Substitutions in a minibinder against the flagellar secretion chaperone FliS

The target is gammaproteobacterial FliS: MADADVYKALRQYGEVRLRSEVERASPHRLIQMLMEGALDKIRTARLHMQRGNRAEKARHVSWAIAIVEGLQQALDMERGGEIAANLDQLYDYMQRRLVLANMENDPALLDEVEGLLREIKEAWDAVPALLEREAGAAAAAQAGGR

The starting binder is: MSEERIERFRGLSEEEQIEEVKKILESNDEDPDYELLIFLVILKFGDPEEREAVLFGLAAASGPSNKKDPGYKRLVFFVRKFLLD

Computed backbone of the complex, before any changes:
Amino acid sequence: MADADVYKALRQYGEVRLRSEVERASPHRLIQMLMEGALDKIRTARLHMQRGNRAEKARHVSWAIAIVEGLQQALDMERGGEIAANLDQLYDYMQRRLVLANMENDPALLDEVEGLLREIKEAWDAVPALLEREAGAAAAAQAGGR
Amino acid sequence: MSEERIERFRGLSEEEQIEEVKKILESNDEDPDYELLIFLVILKFGDPEEREAVLFGLAAASGPSNKKDPGYKRLVFFVRKFLLD
């Protein structure tokens, strides 16, 4: 009972923190949050699938599909060139595989999409450090090249 | 690229995926899926230098670069809709 009350308070606190974070978030962080959310929904769907809770499984799969669609719609096809085209195709593929996973009640298809999305997210998470390193290198080159 | 091509490729072992991409690079053939397959291999197995090119592309591709970009409000809307309510 005390543990349930603490859990509810922590969940409510976590919701307030998330709402505040969105208001301050960089574009990069917003994309991270969508990827994290989609992964969470896929993992939760797998748990419901394992437990035979098909209604909640379907709800969470549909939720993941919507988030992946949001990632796809966020793409900048003009600046992103071939990488944006590649991501567009991969996000479309993930959505189709999630639909099939839901129809077939197939956890292997959930695992496939989770793996692919995790690979994309790991690369995305590495972008800020790369951009910071490039900014420092450019500054050093200008200082040295004078 | 068709769903069937991606599914078949992702179903290959790691060694087979790498070998398929090596064949495409060595043949210099016009494979319509070549860029996507190379992207997948670099994303998963690339060394730091290969991954840097992908990371620069991700930075350019993934949406607004700052809060003044036209897409930023749209992205905030998606996050609120799908993650908060």

All structures and binding effects described here are computed, not measured.

The first mutant combines G57A, L75Y and F82V. Binder G57 grazes target I83, L75 rests against target P27, I31 and L30, and F82 lies on target A66 and I67, with a backbone hydrogen bond to W63. It scores far below the starting design, which remains the working design. No reliable complex is predicted; tyrosine may crowd the leucine site, but the substitutions cannot be separated.

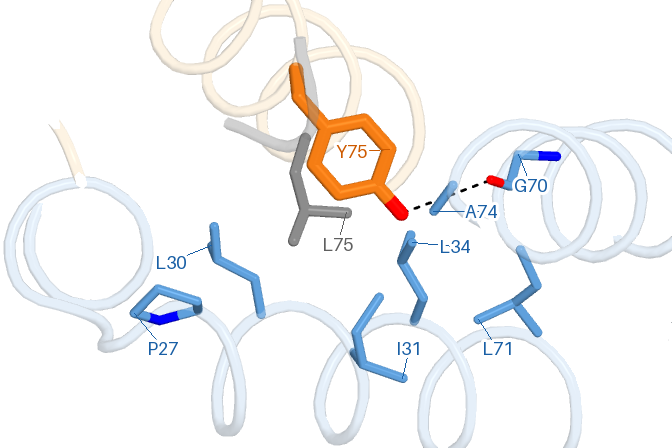
L75Y near target P27, L30 and I31, with the old side chain gray, the new one orange and target residues blue. These views use one predicted model apiece and draw its polar contacts as dashes; the description keeps to bonds found in a majority of the models.

E3D shortens a helix 1 glutamate that touches target Y93 and forms salt bridges with R96 and R97. This mutant scores above the start and becomes the working design. Aspartate keeps Y93 and the R96 bridge, while the R97 bridge and another between binder K44 and target E119 disappear. These contacts do not explain the gain.

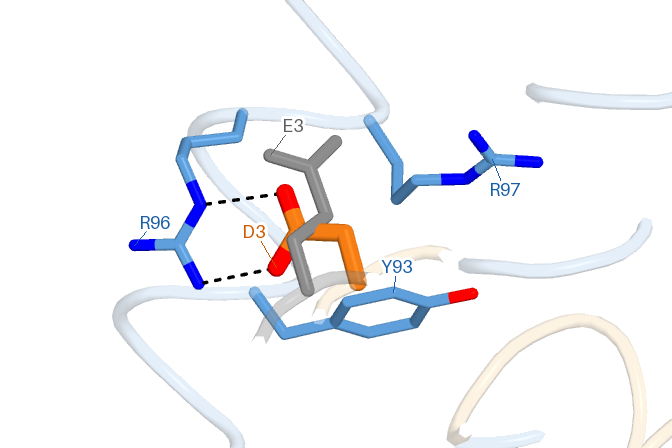
E3D beside target Y93, R96 and R97.

L40F enlarges a helix 3 leucine that contacts target L90. It is expected to hurt greatly and is dropped. Although the ring reaches target L116 as well as L90, its bulk may disturb how the helix seats.

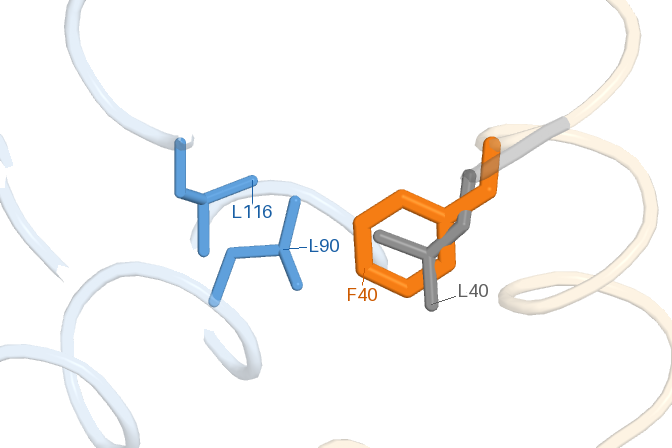
L40F with target L90 and L116.

E35S, A60R and F82N come together. Binder E35 sits close to the like-charged target E82, A60 brushes target D76, R79 and G80, and F82 covers target A66 and I67. The mutant scores far above the working design and replaces it. S35 hydrogen-bonds to target E82 and N86, R60 leans on target R79, and N82 gives up the ring's contacts but retains the backbone bond to target W63. Trading charge repulsion for hydrogen bonds is a plausible reason, though no substitution is isolated.

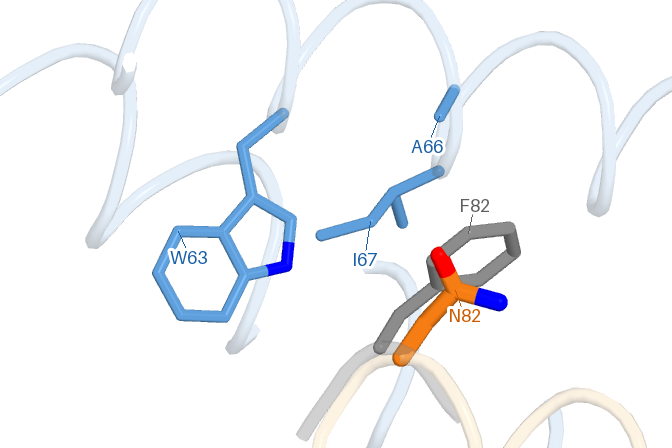
F82N near target W63, A66 and I67.

R51V, R60E and F78L alter binder residues that respectively skim target A123, touch R79, and nestle against L34, I67 and G70. Together they are expected to hurt badly, so the working design stays. V51 has no lasting contact, E60 forms a salt bridge with target R79, and L78 loses target I67. Poorer filling of this nonpolar patch may outweigh the new charge pair.

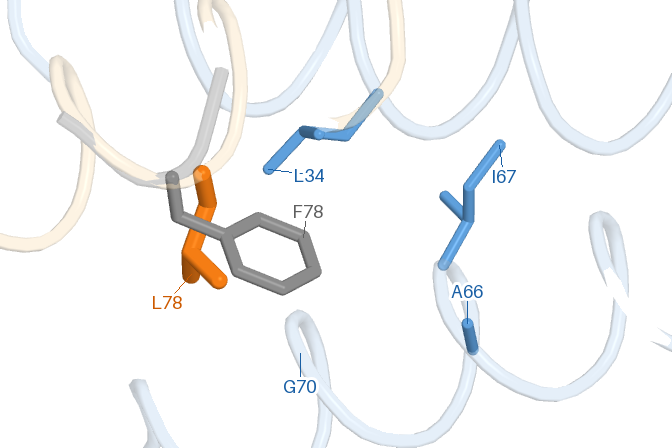
F78L among target L34, A66, I67 and G70.

The next mutant carries R10I, R51H and L58F. Binder R10 touches target L116 and pairs with E119, R51 grazes target A123, and L58 sits against target L87, A123 and W124. It scores about level with the working design and is not adopted. I10 exchanges the salt bridge for contact with target Y93, H51 makes no persistent contact, and F58 adds target I120. Both nonpolar replacements seem to be accommodated, although opposing effects could cancel.

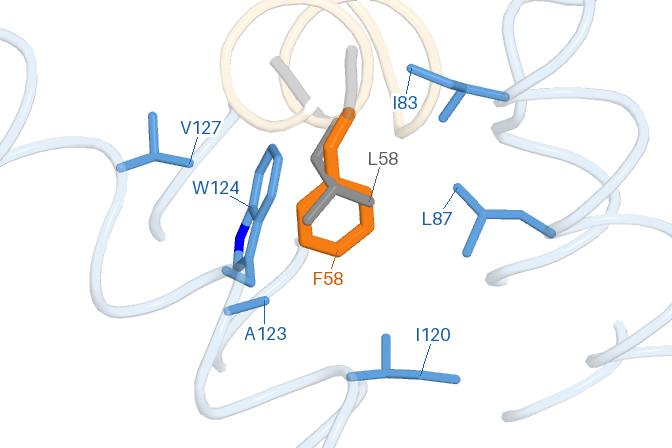
L58F with target L87, I120, A123 and W124.

D3Y replaces the aspartate that contacts target Y93 and pairs with R96. The mutant scores far below the working design and is discarded. Its placement on FliS is uncertain; a bulky ring probably suits this site less well than a small polar group.

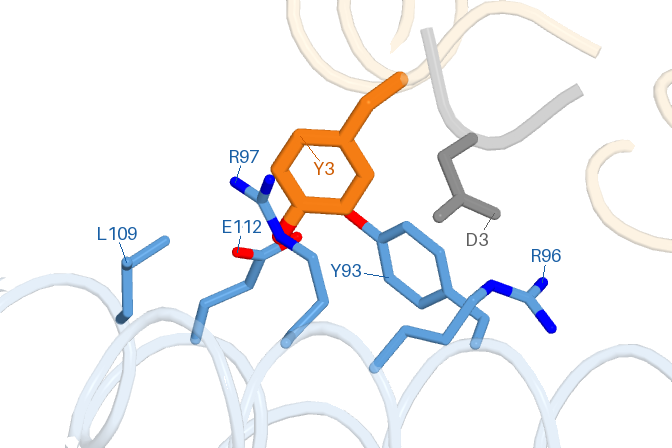
D3Y overlaid on the earlier design's pose, near target Y93, R96 and R97.

F39Y adds a hydroxyl to a helix 3 ring surrounded by target I83, N86, L87 and L90. This is expected to hurt severely, leaving the working design unchanged. Tyrosine keeps I83 and N86 but loses both leucines, and binder S35 loses its hydrogen bond to target E82. The hydroxyl is probably costly to bury among nonpolar side chains, displacing the ring.

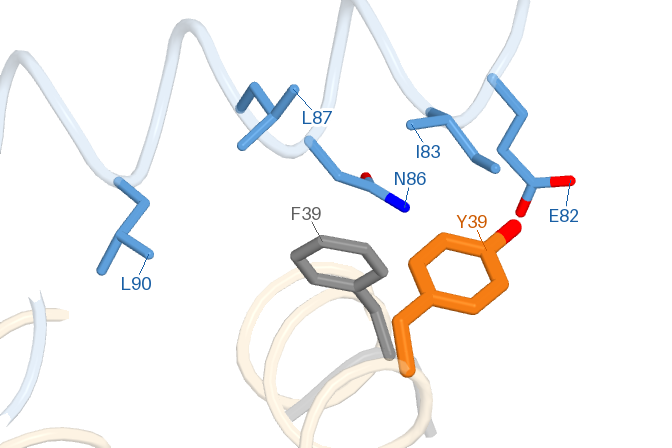
F39Y with target I83, N86, L87 and L90.

D3T, E52K and L55P change the binder's partner for target R96, a glutamate paired with target R133, and a leucine lying across target A123, A126, V127 and L130. The combination scores far below the working design and is set aside. No dependable binding arrangement emerges. Proline could break helix 4 and lysine could repel R133, but their shares are unknown.

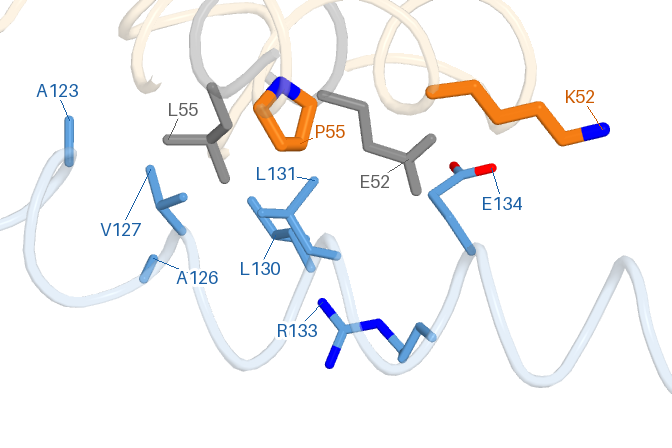
L55P and E52K near target A123, V127, L130 and R133.

In the mutant with L43T, L58I and Y72V, the original side chains meet target E119 and I120, the patch around W124, and P27 and L30, respectively. Binder Y72 also hydrogen-bonds to the backbone of target A25. A large loss is expected, and none is kept. The complex cannot be modelled with confidence. All the replacements are β-branched, which may strain the helices, and valine cannot make the tyrosine's hydrogen bond.

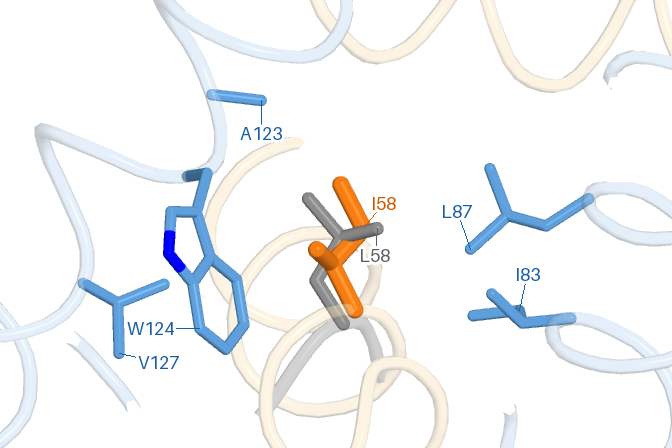
L58I with target L87, A123 and W124.

S35R, R51D and L83T replace the serine bonded to target E82 and N86, the arginine near target A123, and a helix 5 leucine against target M33 and L34. This mutant scores far below the working design, which is retained. R35 pairs with target E82 but loses the hydrogen bond to N86, D51 has no stable partner, and T83 only skims target L18, V22 and M33. Lost hydrophobic burial is one likely contributor.

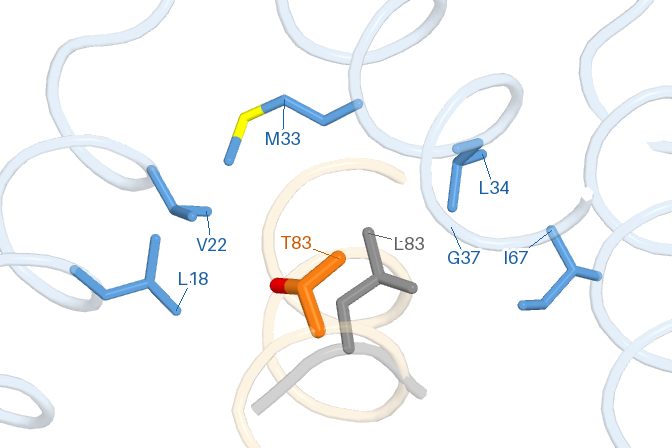
L83T near target L18, V22, M33 and L34.

L36M, F56H and L58A act on binder residues facing target N86, Q89 and L90; L130, L131 and E134; and L87, A123 and W124, respectively. They are expected to hurt and are not carried forward. M36 preserves its contacts, H56 gains a hydrogen bond to target E134 but loses L131, and A58 reaches only target W124. Reduced nonpolar coverage by helix 4 may be responsible.

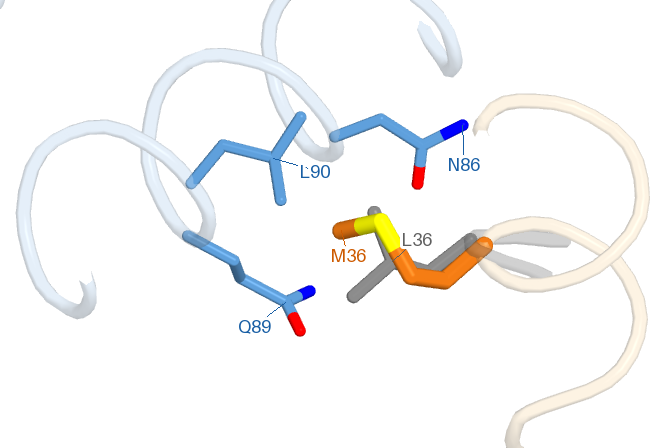
L36M with target N86, Q89 and L90.

Another mutant joins R10L, Q17R and E52D. Binder R10 contacts target L116 and E119, Q17 has no regular target partner, and E52 touches target L130 and pairs with R133 while lying near the like-charged E134. The set is expected to help and becomes the working design. L10 gives up the E119 salt bridge and lies against target Y93, E112 and L116, R17 stays off the interface, and D52 retains L130 and R133 without approaching E134. Added burial or reduced repulsion could explain the gain, although the similar R10I brought no net benefit in its own combination.

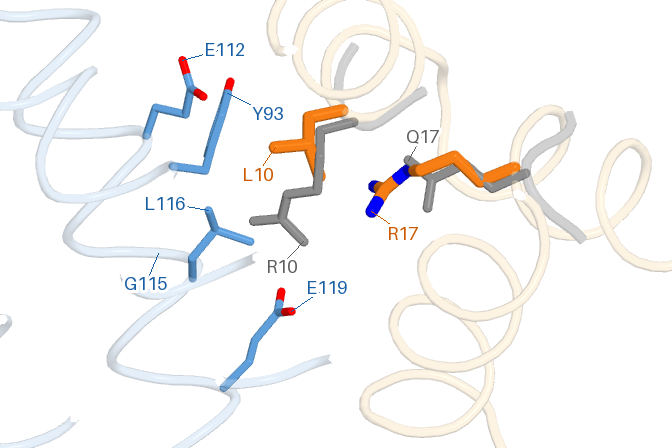
R10L and Q17R, with target Y93, E112, L116 and E119.

E7R reverses the charge of a helix 1 residue salt-bridged to target R97. The mutant scores about the same as the working design and is not kept. Arginine still touches R97 despite their like charges, suggesting that the bridge contributes little.

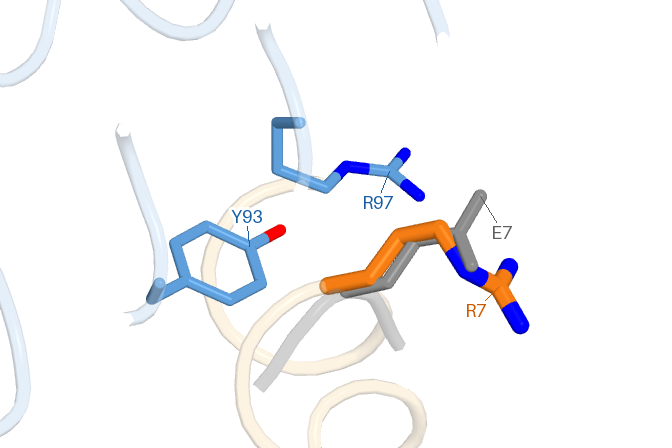
E7R beside target Y93 and R97.

E7T puts a short, neutral side chain in place of the same partner of target R97. Little change is expected, and the working design stands. Threonine touches R97 and hydrogen-bonds to target Y93, again suggesting a tolerant position.

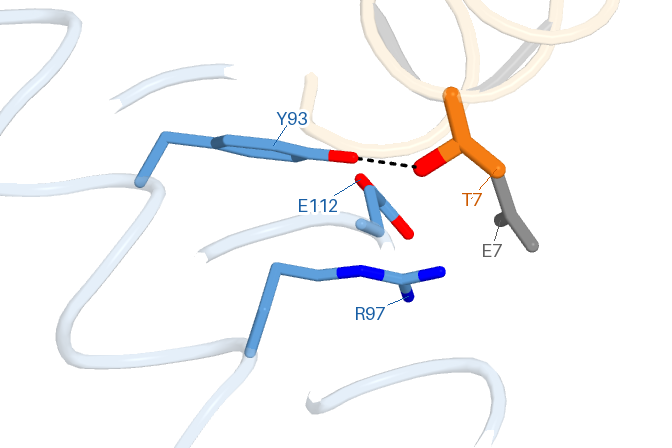
E7T with target Y93, R97 and E112.

D3S removes the binder charge that pairs with target R96 beside Y93. It scores on a par with the working design, so aspartate stays. Serine keeps the Y93 contact and hydrogen-bonds to R96, implying that small size and polarity matter more here than charge.

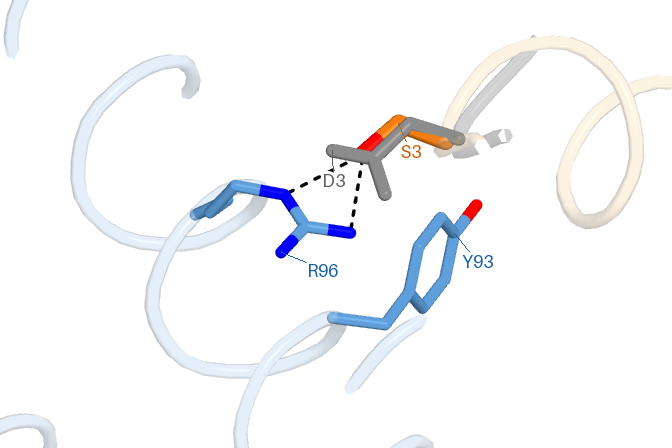
D3S beside target Y93 and R96.

The best design carries E3D, R10L, Q17R, E35S, E52D, A60R and F82N, and scores far above the start, with a confidently predicted interface. Its sequence is: MSDERIERFLGLSEEERIEEVKKILESNDEDPDYSLLIFLVILKFGDPEERDAVLFGLARASGPSNKKDPGYKRLVFFVRKNLLD

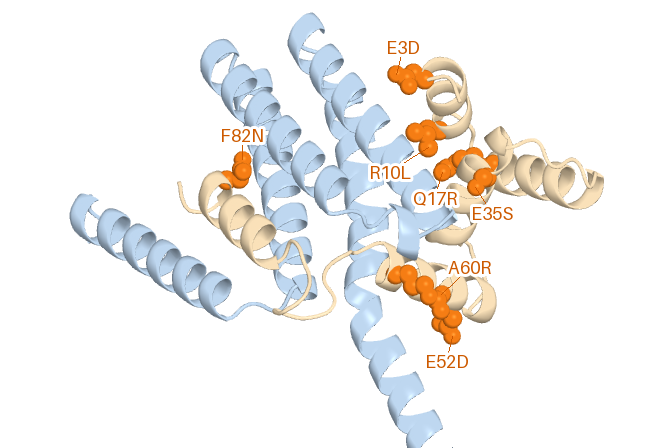
The final complex, with FliS pale blue, the binder pale orange and side chains that differ from the start as orange spheres.

The predictions favor a well-fitted nonpolar core. In binder helix 3, F39 and L40 cover the target patch around L87 and L90, and both are better left unenlarged. In helix 4, L55, F56 and L58 follow the target from A123 to L131. In helix 5, Y72, L75, F78 and L83 meet target P27, L30, L34 and I67. Mutants that shrink these helix 4 and 5 residues or introduce proline score lower, though always with other substitutions present.

Around this core, the predictions favor aspartate or serine at binder position 3 facing target R96, and disfavor tyrosine there, while position 7 accepts either charge or none. With less certainty, they favor leucine at 10 against target L116, serine at 35 beside target E82, and aspartate at 52 paired with target R133. Extra salt bridges are not predicted to compensate for lost nonpolar contact.